The site on this bacterial HEPN domain-containing protein, pEK499-p136, poses a problem of mixed chemistry. Its helices present leucines and aromatic rings alongside arginines, histidines and acidic groups, so a binder has to cover greasy surface while accommodating polar neighbours.

Target sequence: MPDRTKLLVHLRRLSGLFENAFRNGPDGTLEGKFASEHPVFIHYGCAFYLAGCLAFLEGEDEAYSWNNPGTNSPDFDTFVDSYPAKPKDSYGSRGINKANMNVLAEVRNAVVHNDGDLAKNRNKQSMAMVVAANLPGVILSGSEITLEAPFLEFVRVAMLAVRNYHGEF

Starting three-helix minibinder: MTKEEEEDLEEFKKMTPEEQLKELAKIIGDIVKELAGEDESSEKLRKLAEKYDEEVAKEIKKLRKKK

Predicted complex (target, then binder):
């Protein structure tokens, strides 16, 4: 089994540098204007970061199940599914909750597999779920998603919340 | 943030836009490499990283032609 620590370090570096590229400077940089002028580039960066983060969590779910046989937690299926529905902490006030974590998987399915088109997801409730969640930086034109920089920050905060709640990774 | 992470970010800020794009693409390659030999998830990431690399290449060409 690969060492997941290196993957997490790379994901953290990516989000820190990518966020800096979009937010530092008078116009958000790579030299101030890059992010605002190049939405397709931003979209794929956000899509990749989301896909990488969810792939990491899927690998952690497998490791957790292997290391905790016979646990008395019948509701724990994944780090995402076990996350609280109505957290009272600062992560909850930022929109991190069980429902919105599940919406991230639907966004990933659309942007990775279906060219951003939620209508093509296997889950026929995908569009309704994404609309209801109204996640920051998720822009809909019909059933098609465009991702903007605030979405990357939301995903980064979600990763921190999951780590804090489970005390792992 | 660790001291190393702070230094890494400060060095990134000093890069030209072309250098910054190349650094981001390199990190994406490192992530794909760590997932090499994984299942369907790593193949999905490879395809997405290819689309990202195409966009990086387009932007580098724009930057070089601007001057």
């Amino acid at each position: 089994m690969p060492d997941r620590t290196k993957l997490l370090v790379h994901l953290r570096r990516l989000s820190g540098l990518f966020e800096n590229a979009f937010r530092n400077g008078p116009d958000g940089t790579l030299e101030g204007k890059f992010a605002s002028e190049h939405p397709v580039f931003i979209h794929y960066g956000c899509a990749f970061y989301l896909a990488g983060c969810l792939a990491f969590l899927e690998g952690e779910d497998e490791a957790y199940s292997w290391n905790n046989p016979g646990t008395n937690s019948p509701d724990f299926d994944t780090f995402v599914d076990s996350y609280p529905a109505k957290p009272k902490d600062s992560y909850g006030s930022r929109g991190i909750n069980k429902a919105n974590m599940n919406v991230l998987a639907e966004v990933r399915n659309a942007v990775v597999h279906n060219d951003g088109d939620l209508a093509k997801n296997r889950n026929k409730q995908s569009m309704a779920m994404v609309v209801a969640a109204n996640l920051p930086g998720v822009i809909l034109s019909g059933s098609e998603i465009t991702l903007e920089a605030p979405f990357l920050e939301f995903v980064r905060v979600a990763m921190l919340a999951v780590r804090n709640y489970h005390g792992e990774f | 943030m660790t001291k190393e992470e702070e230094e890494d970010l400060e060095e990134f800020k000093k890069m030209t836009p072309e250098e910054q794009l190349k650094e981001l693409a390199k990190i994406i390659g490192d992530i794909v490499k760590e997932l090499a030999g994984e299942d369907e998830s790593s193949e999905k990431l490879r395809k997405l990283a290819e689309k990202y690399d195409e966009e990086v290449a387009k932007e580098i060409k724009k930057l070089r032609k601007k001057k």

All structures here are model-generated, and every binding effect is predicted from them, not measured. Each step edits the parent, meaning the best binder so far.

## Step 1: Helices 1 and 2

Q: What does F12V/Q20V/L35Y do?

A: Computed binding goes down. Val12 keeps target Leu17 but trades Ala21 for Asn20, and Val20 moves from target Leu30 to Leu17. Tyr35 adds target Pro2 to its Leu7 contact, while binder Ile31 loses target Leu11 and Leu14. That lost hydrophobic packing may matter, but no single edit can be blamed.

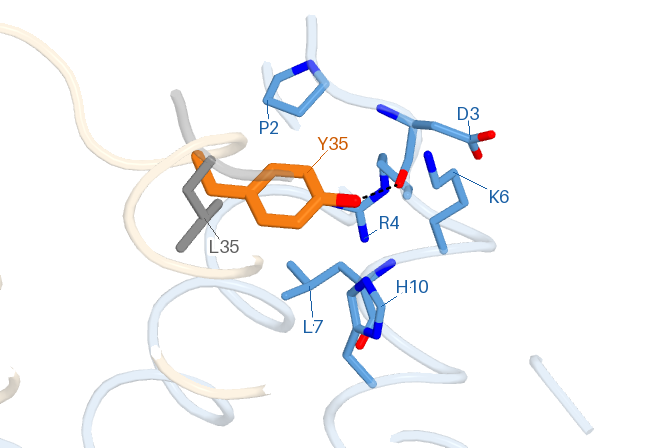
L35Y near target Pro2 and Leu7, with the old side chain gray, the new one orange and target residues blue. Throughout, dashed lines are the polar contacts of just the one model drawn; the description keeps to bonds found in a majority of the models.

## Step 2: An aromatic in helix 3

Q: How does Y52F fare?

A: The modelled interface improves, and the edit joins the parent. Tyr52 lay against target Phe41 and Tyr44; Phe52 keeps both and reaches Phe48. A ring without a hydroxyl probably suits this aromatic patch better, although binder Glu5 loses its salt bridge to target Arg12.

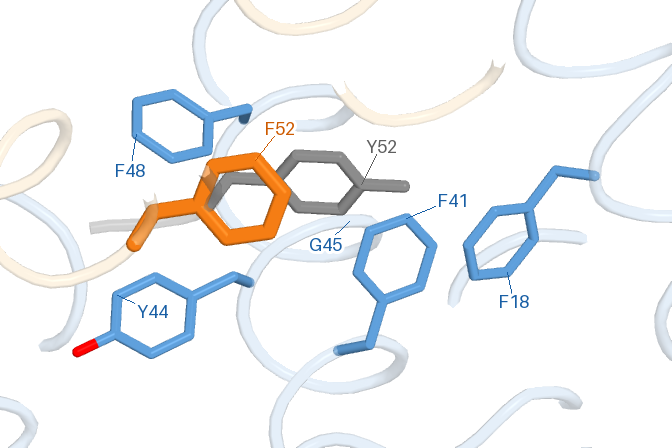
Y52F with target Phe41, Tyr44 and Phe48.

## Step 3: Position 55

Q: What follows from E55P?

A: It is expected to hurt. Glu55 touched target Val40, and Pro55 touches Tyr44 as well, so the contacts do not explain the result. Proline lacks a backbone NH and may unsettle helix 3.

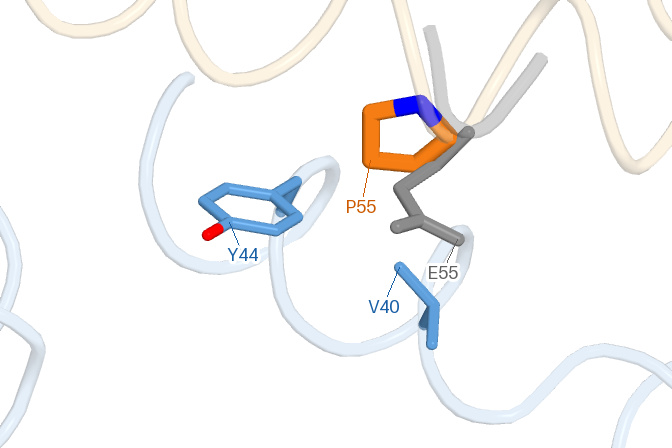
E55P with target Val40 and Tyr44.

## Step 4: A charge reversal

Q: How does the calculation treat K51E?

A: It is disfavored. Lys51 in helix 3 formed a salt bridge with target Asp115. Glu51 rests on target Tyr44 but brings a negative charge near that aspartate, probably turning attraction into repulsion.

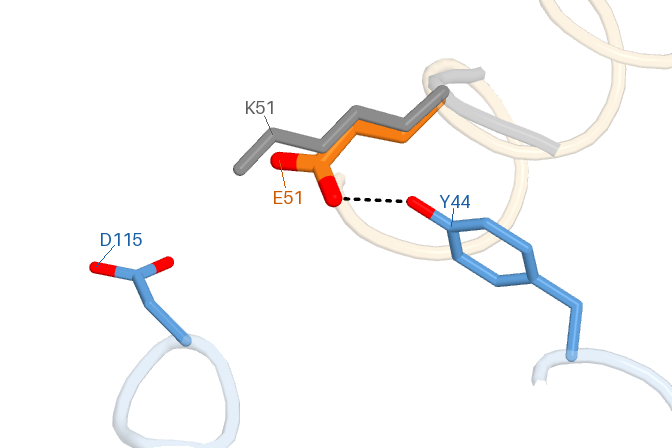
K51E with target Tyr44 and Asp115.

## Step 5: Two acidic residues

Q: What happens with E5P/D30I?

A: The modelled interface deteriorates. Glu5 only grazed target Arg12, and Pro5 has no lasting partner. In helix 2, Ile30 keeps the aspartate's contact with target His10 and adds Lys6. The contacts give no clear cause; proline in helix 1 or the removal of acids near basic target residues could contribute.

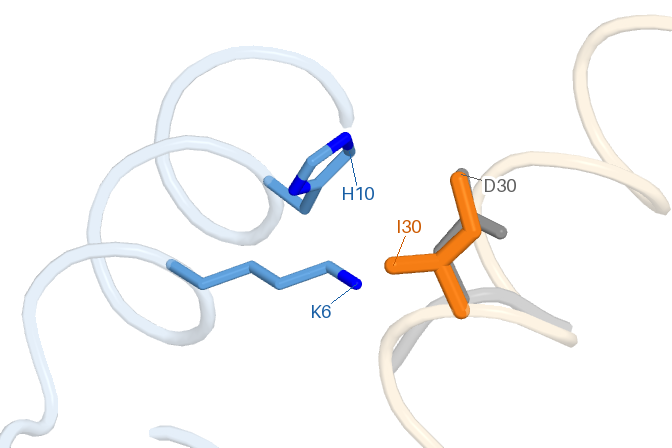
D30I with target Lys6 and His10.

## Step 6: Three modest substitutions

Q: What is the effect of D8N/I27V/V32T?

A: Computed binding goes up, and all three edits are carried forward. In helix 1, Asn8 hydrogen-bonds to target Arg13 where Asp8 made a salt bridge, and binder Glu11 now pairs with that arginine. In helix 2, Val27 keeps target Arg13 and Leu14 but drops Leu17, while Thr32 only brushes target Phe48, which Val32 rested on. The new polar arrangement may offset the lost packing, but credit belongs to the set.

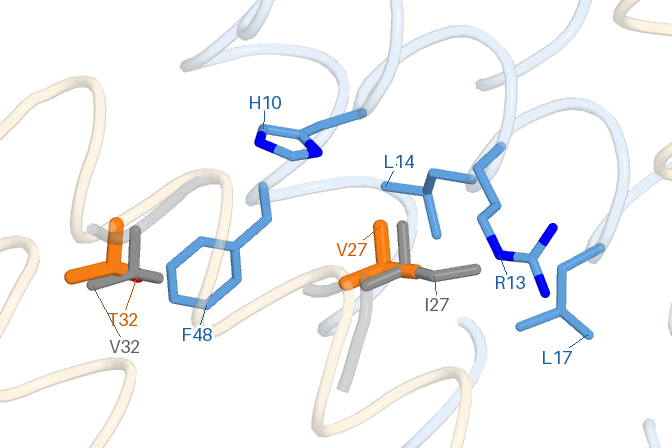
I27V/V32T with target Arg13, Leu14, Leu17 and Phe48.

## Step 7: Positions 9 and 34

Q: Where does L9A/E34F lead?

A: The pair is expected to reduce affinity. Leu9 in helix 1 met target Asn20, whereas Ala9 skims Gly16 and Glu19. In helix 2, Phe34 lies against target Pro2, Asp3 and Leu7, giving up the glutamate's Lys6 contact and hydrogen bond to the Asp3 backbone. Binder Leu35 also loses its packing, which may outweigh new polar contacts from helix 1.

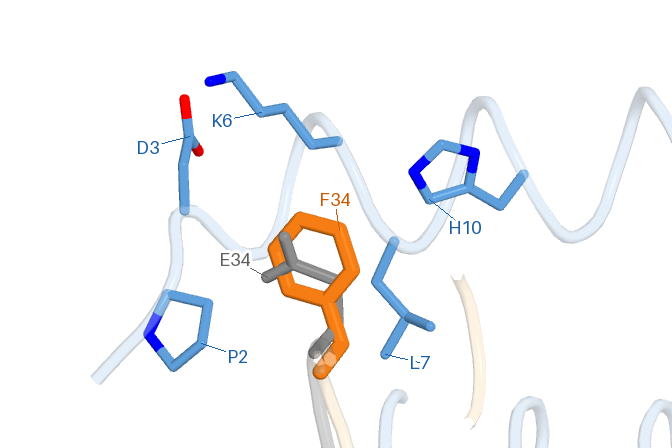
E34F with target Pro2, Asp3, Lys6 and Leu7.

## Step 8: The loop after helix 2

Q: What does E38L change?

A: Computed binding goes down. Glu38 had no stable partner in the parent, and Leu38 leans on target Arg4. Meanwhile binder Glu34 loses its hydrogen bond to target Asp3, and Leu35 shifts partners. Leucine may be a poor neighbour for arginine, though the cause is uncertain.

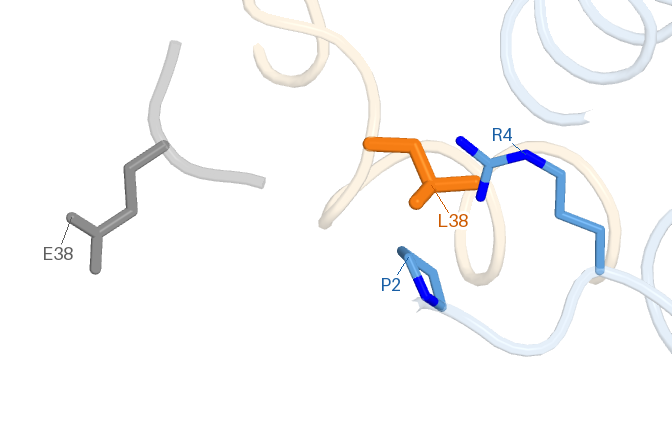
E38L near target Pro2 and Arg4, with the old binder laid onto the new pose.

## Step 9: The middle of helix 2

Q: How does V27P turn out?

A: The modelled interface deteriorates sharply. Val27 sat against target Arg13 and Leu14; Pro27 meets Leu14 and Leu17 instead. Binder Asn8 and Glu11 both lose their bonds to Arg13. Proline plausibly distorts this central helix and disturbs the surrounding network.

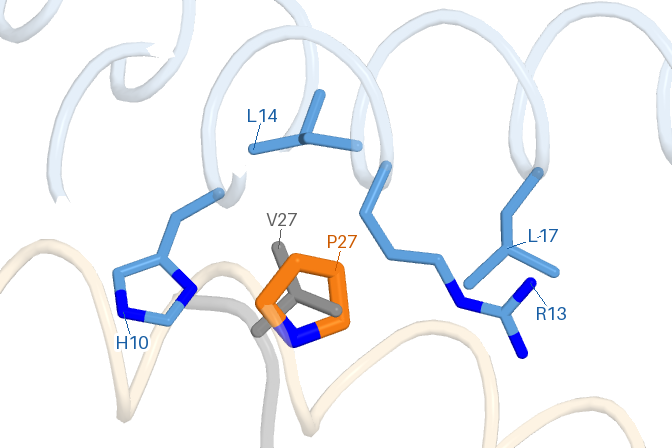
V27P with target Arg13, Leu14 and Leu17.

## Step 10: Two shorter polar side chains

Q: What comes of L24N/E59S?

A: Computed binding drops a long way. Leu24 in helix 2 spanned target Leu17 and Phe41, but Asn24 reaches only Leu17. Ser59 in helix 3 loses the glutamate's contacts with target His38 and Phe41. Either side chain, or both, may be too short.

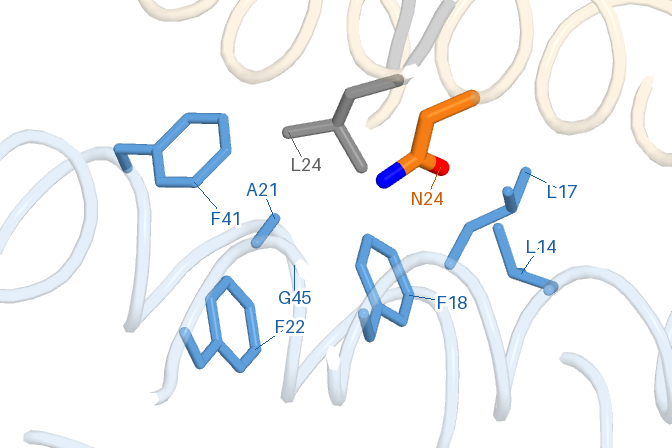
L24N with target Leu14, Leu17 and Phe41.

## Step 11: Position 45

Q: What is predicted for L45F?

A: It is expected to hurt. Leu45 in helix 3 nestled against target Phe48 and Val112. Phe45 keeps Val112 but exchanges Phe48 for Ala51, suggesting that the rigid ring fits less well than leucine.

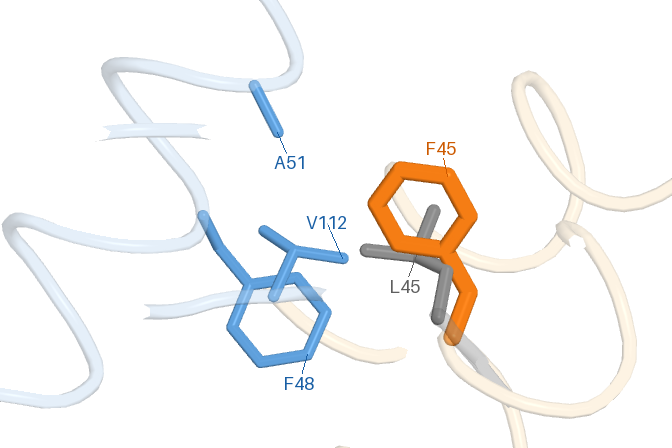
L45F with target Phe48, Ala51 and Val112.

## Step 12: An acid in helix 1

Q: What about L9E?

A: Computed binding stays about the same, and the parent is kept. Glu9 rests on target Asn20 as Leu9 did. This polar edge apparently does not require a hydrophobic partner.

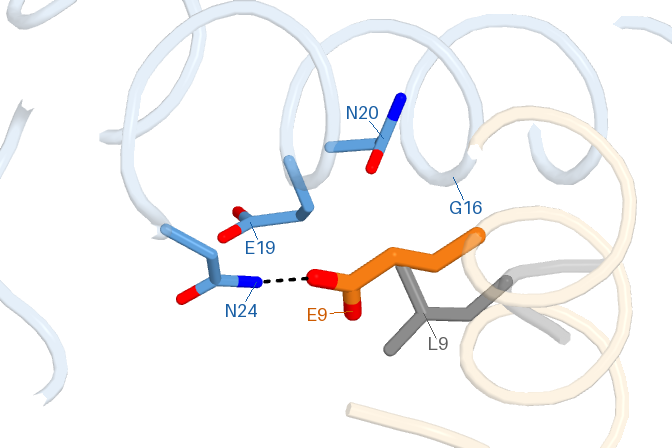
L9E with target Gly16, Glu19 and Asn20.

## Step 13: Positions 2 and 35

Q: How is T2I/L35N judged?

A: The calculation strongly disfavors it. Near the binder's N-terminus, neither Thr2 nor Ile2 holds a target contact. Leu35 covered target Pro2, Leu7 and Ala55; Asn35 retains only Leu7 and hydrogen-bonds to Arg4. The binder shifts, and Asn8 and Glu11 lose their bonds to target Arg13. Position 35 is the likelier cause, but it is not isolated.

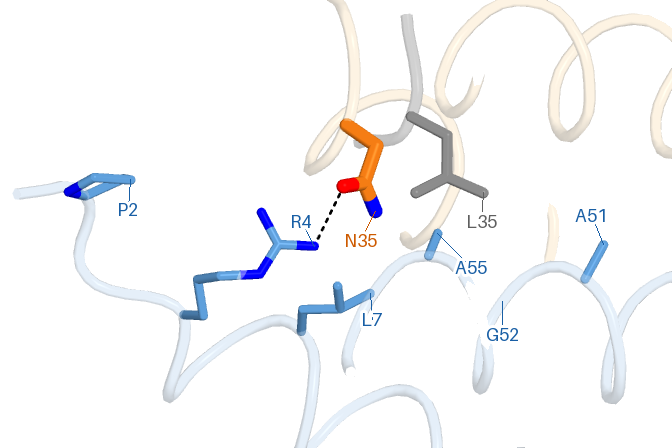
L35N with target Pro2, Arg4, Leu7 and Ala55.

## Step 14: An amide and two rings

Q: What does E5Q/F12H/L35W bring?

A: It is expected to reduce affinity greatly. No reliable binding arrangement emerges, so new contacts cannot be described. In the parent, Glu5 had no regular partner, Phe12 covered target Arg13, Gly16, Leu17 and Asn20, and Leu35 sat by target Pro2, Leu7 and Ala55. The more polar histidine or the bulky tryptophan could disrupt that packing.

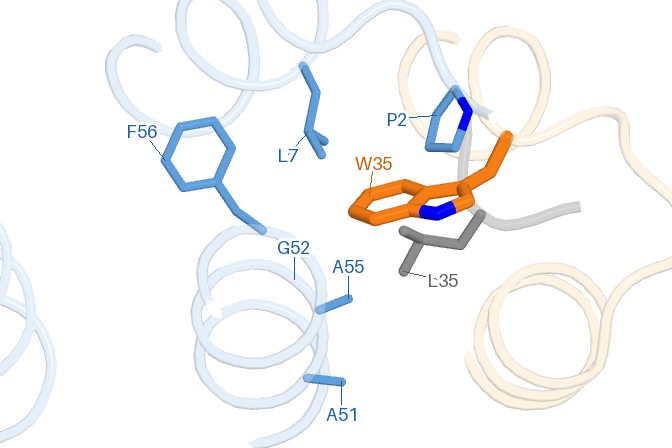
L35W with target Pro2, Leu7 and Ala55.

## Step 15: Early in helix 2

Q: What results from L21Y/E23M?

A: Computed binding goes down. Tyr21 keeps the leucine's contact with target Phe41 and hydrogen-bonds to target His38, which binder Glu59 no longer rests on. Met23 cannot make the Glu23 salt bridge to target Arg13 and only grazes it and Leu17. Binder Asn8 and Glu11 also lose their bonds to Arg13, and binder Lys26 sits near its positive charge. Poorer charge matching is a plausible cause.

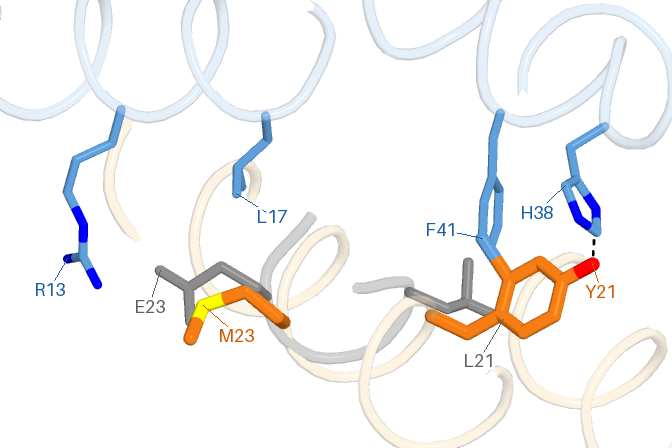
L21Y/E23M with target Arg13, Leu17, His38 and Phe41.

## Step 16: Two glutamines

Q: How does L24Q/E55Q compare with the parent?

A: The pair is expected to enhance affinity and is kept. Gln24 preserves the leucine's contacts with target Leu17 and Phe41, adds Leu14, and hydrogen-bonds to the Phe41 backbone. Gln55 touches target Val40, where Glu55 touched Phe41. Glutamine at 24 may have reach that asparagine lacked, though neither was tried alone.

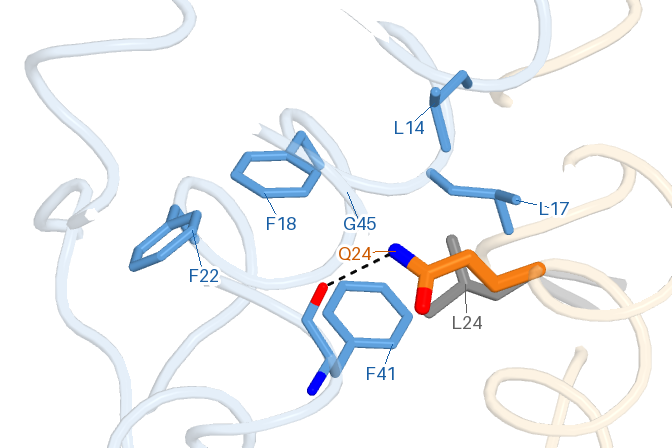
L24Q with target Leu14, Leu17 and Phe41.

## The resulting binder

The best design overall carries D8N/L24Q/I27V/V32T/Y52F/E55Q. The calculation favors it far above the starting binder, and its interface is modelled with confidence.

Final sequence: MTKEEEENLEEFKKMTPEEQLKEQAKVIGDITKELAGEDESSEKLRKLAEKFDEQVAKEIKKLRKKK

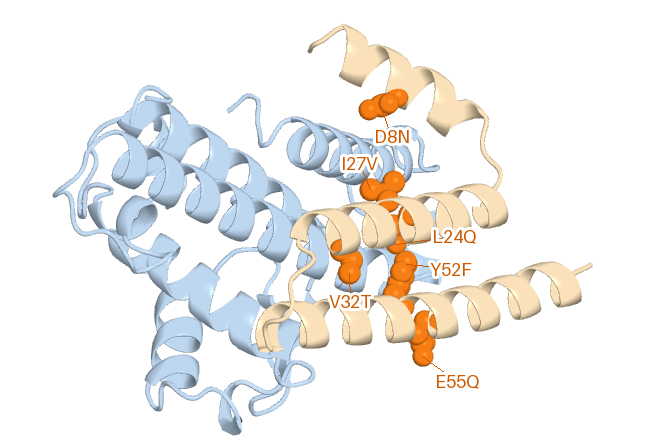
The final complex, with the target pale blue, the binder pale orange and side chains that differ from the start as orange spheres.

## What this target wants

The predictions favor hydrophobic cover for target Phe41, Tyr44, Phe48 and Val112, supplied by binder Leu21, Ile28, Leu45, Leu48 and Phe52. Phenylalanine is preferred over tyrosine at 52, and leucine over phenylalanine at 45. Binder Phe12 and Val27 cover the target helix bearing Arg13, and Leu35 sits by target Leu7. Every design replacing Phe12 or Leu35 fared worse, though always with other edits present.

Among polar contacts, the predictions favor binder Asn8, Glu11 and Glu23 around target Arg13, and a positive charge at binder position 51 facing target Asp115. The best design also has Glu59 bonded to target His38, and Gln24, which both packs and reaches a backbone partner. Binder position 9 tolerates leucine or glutamate.

The calculation argues against proline in the helices, an acid facing target Asp115 and leucine at binder position 38. Combined edits also caution against short polar side chains at 24, 35 and 59, and against replacing the acids at 23, 30 and 34 with hydrophobic residues.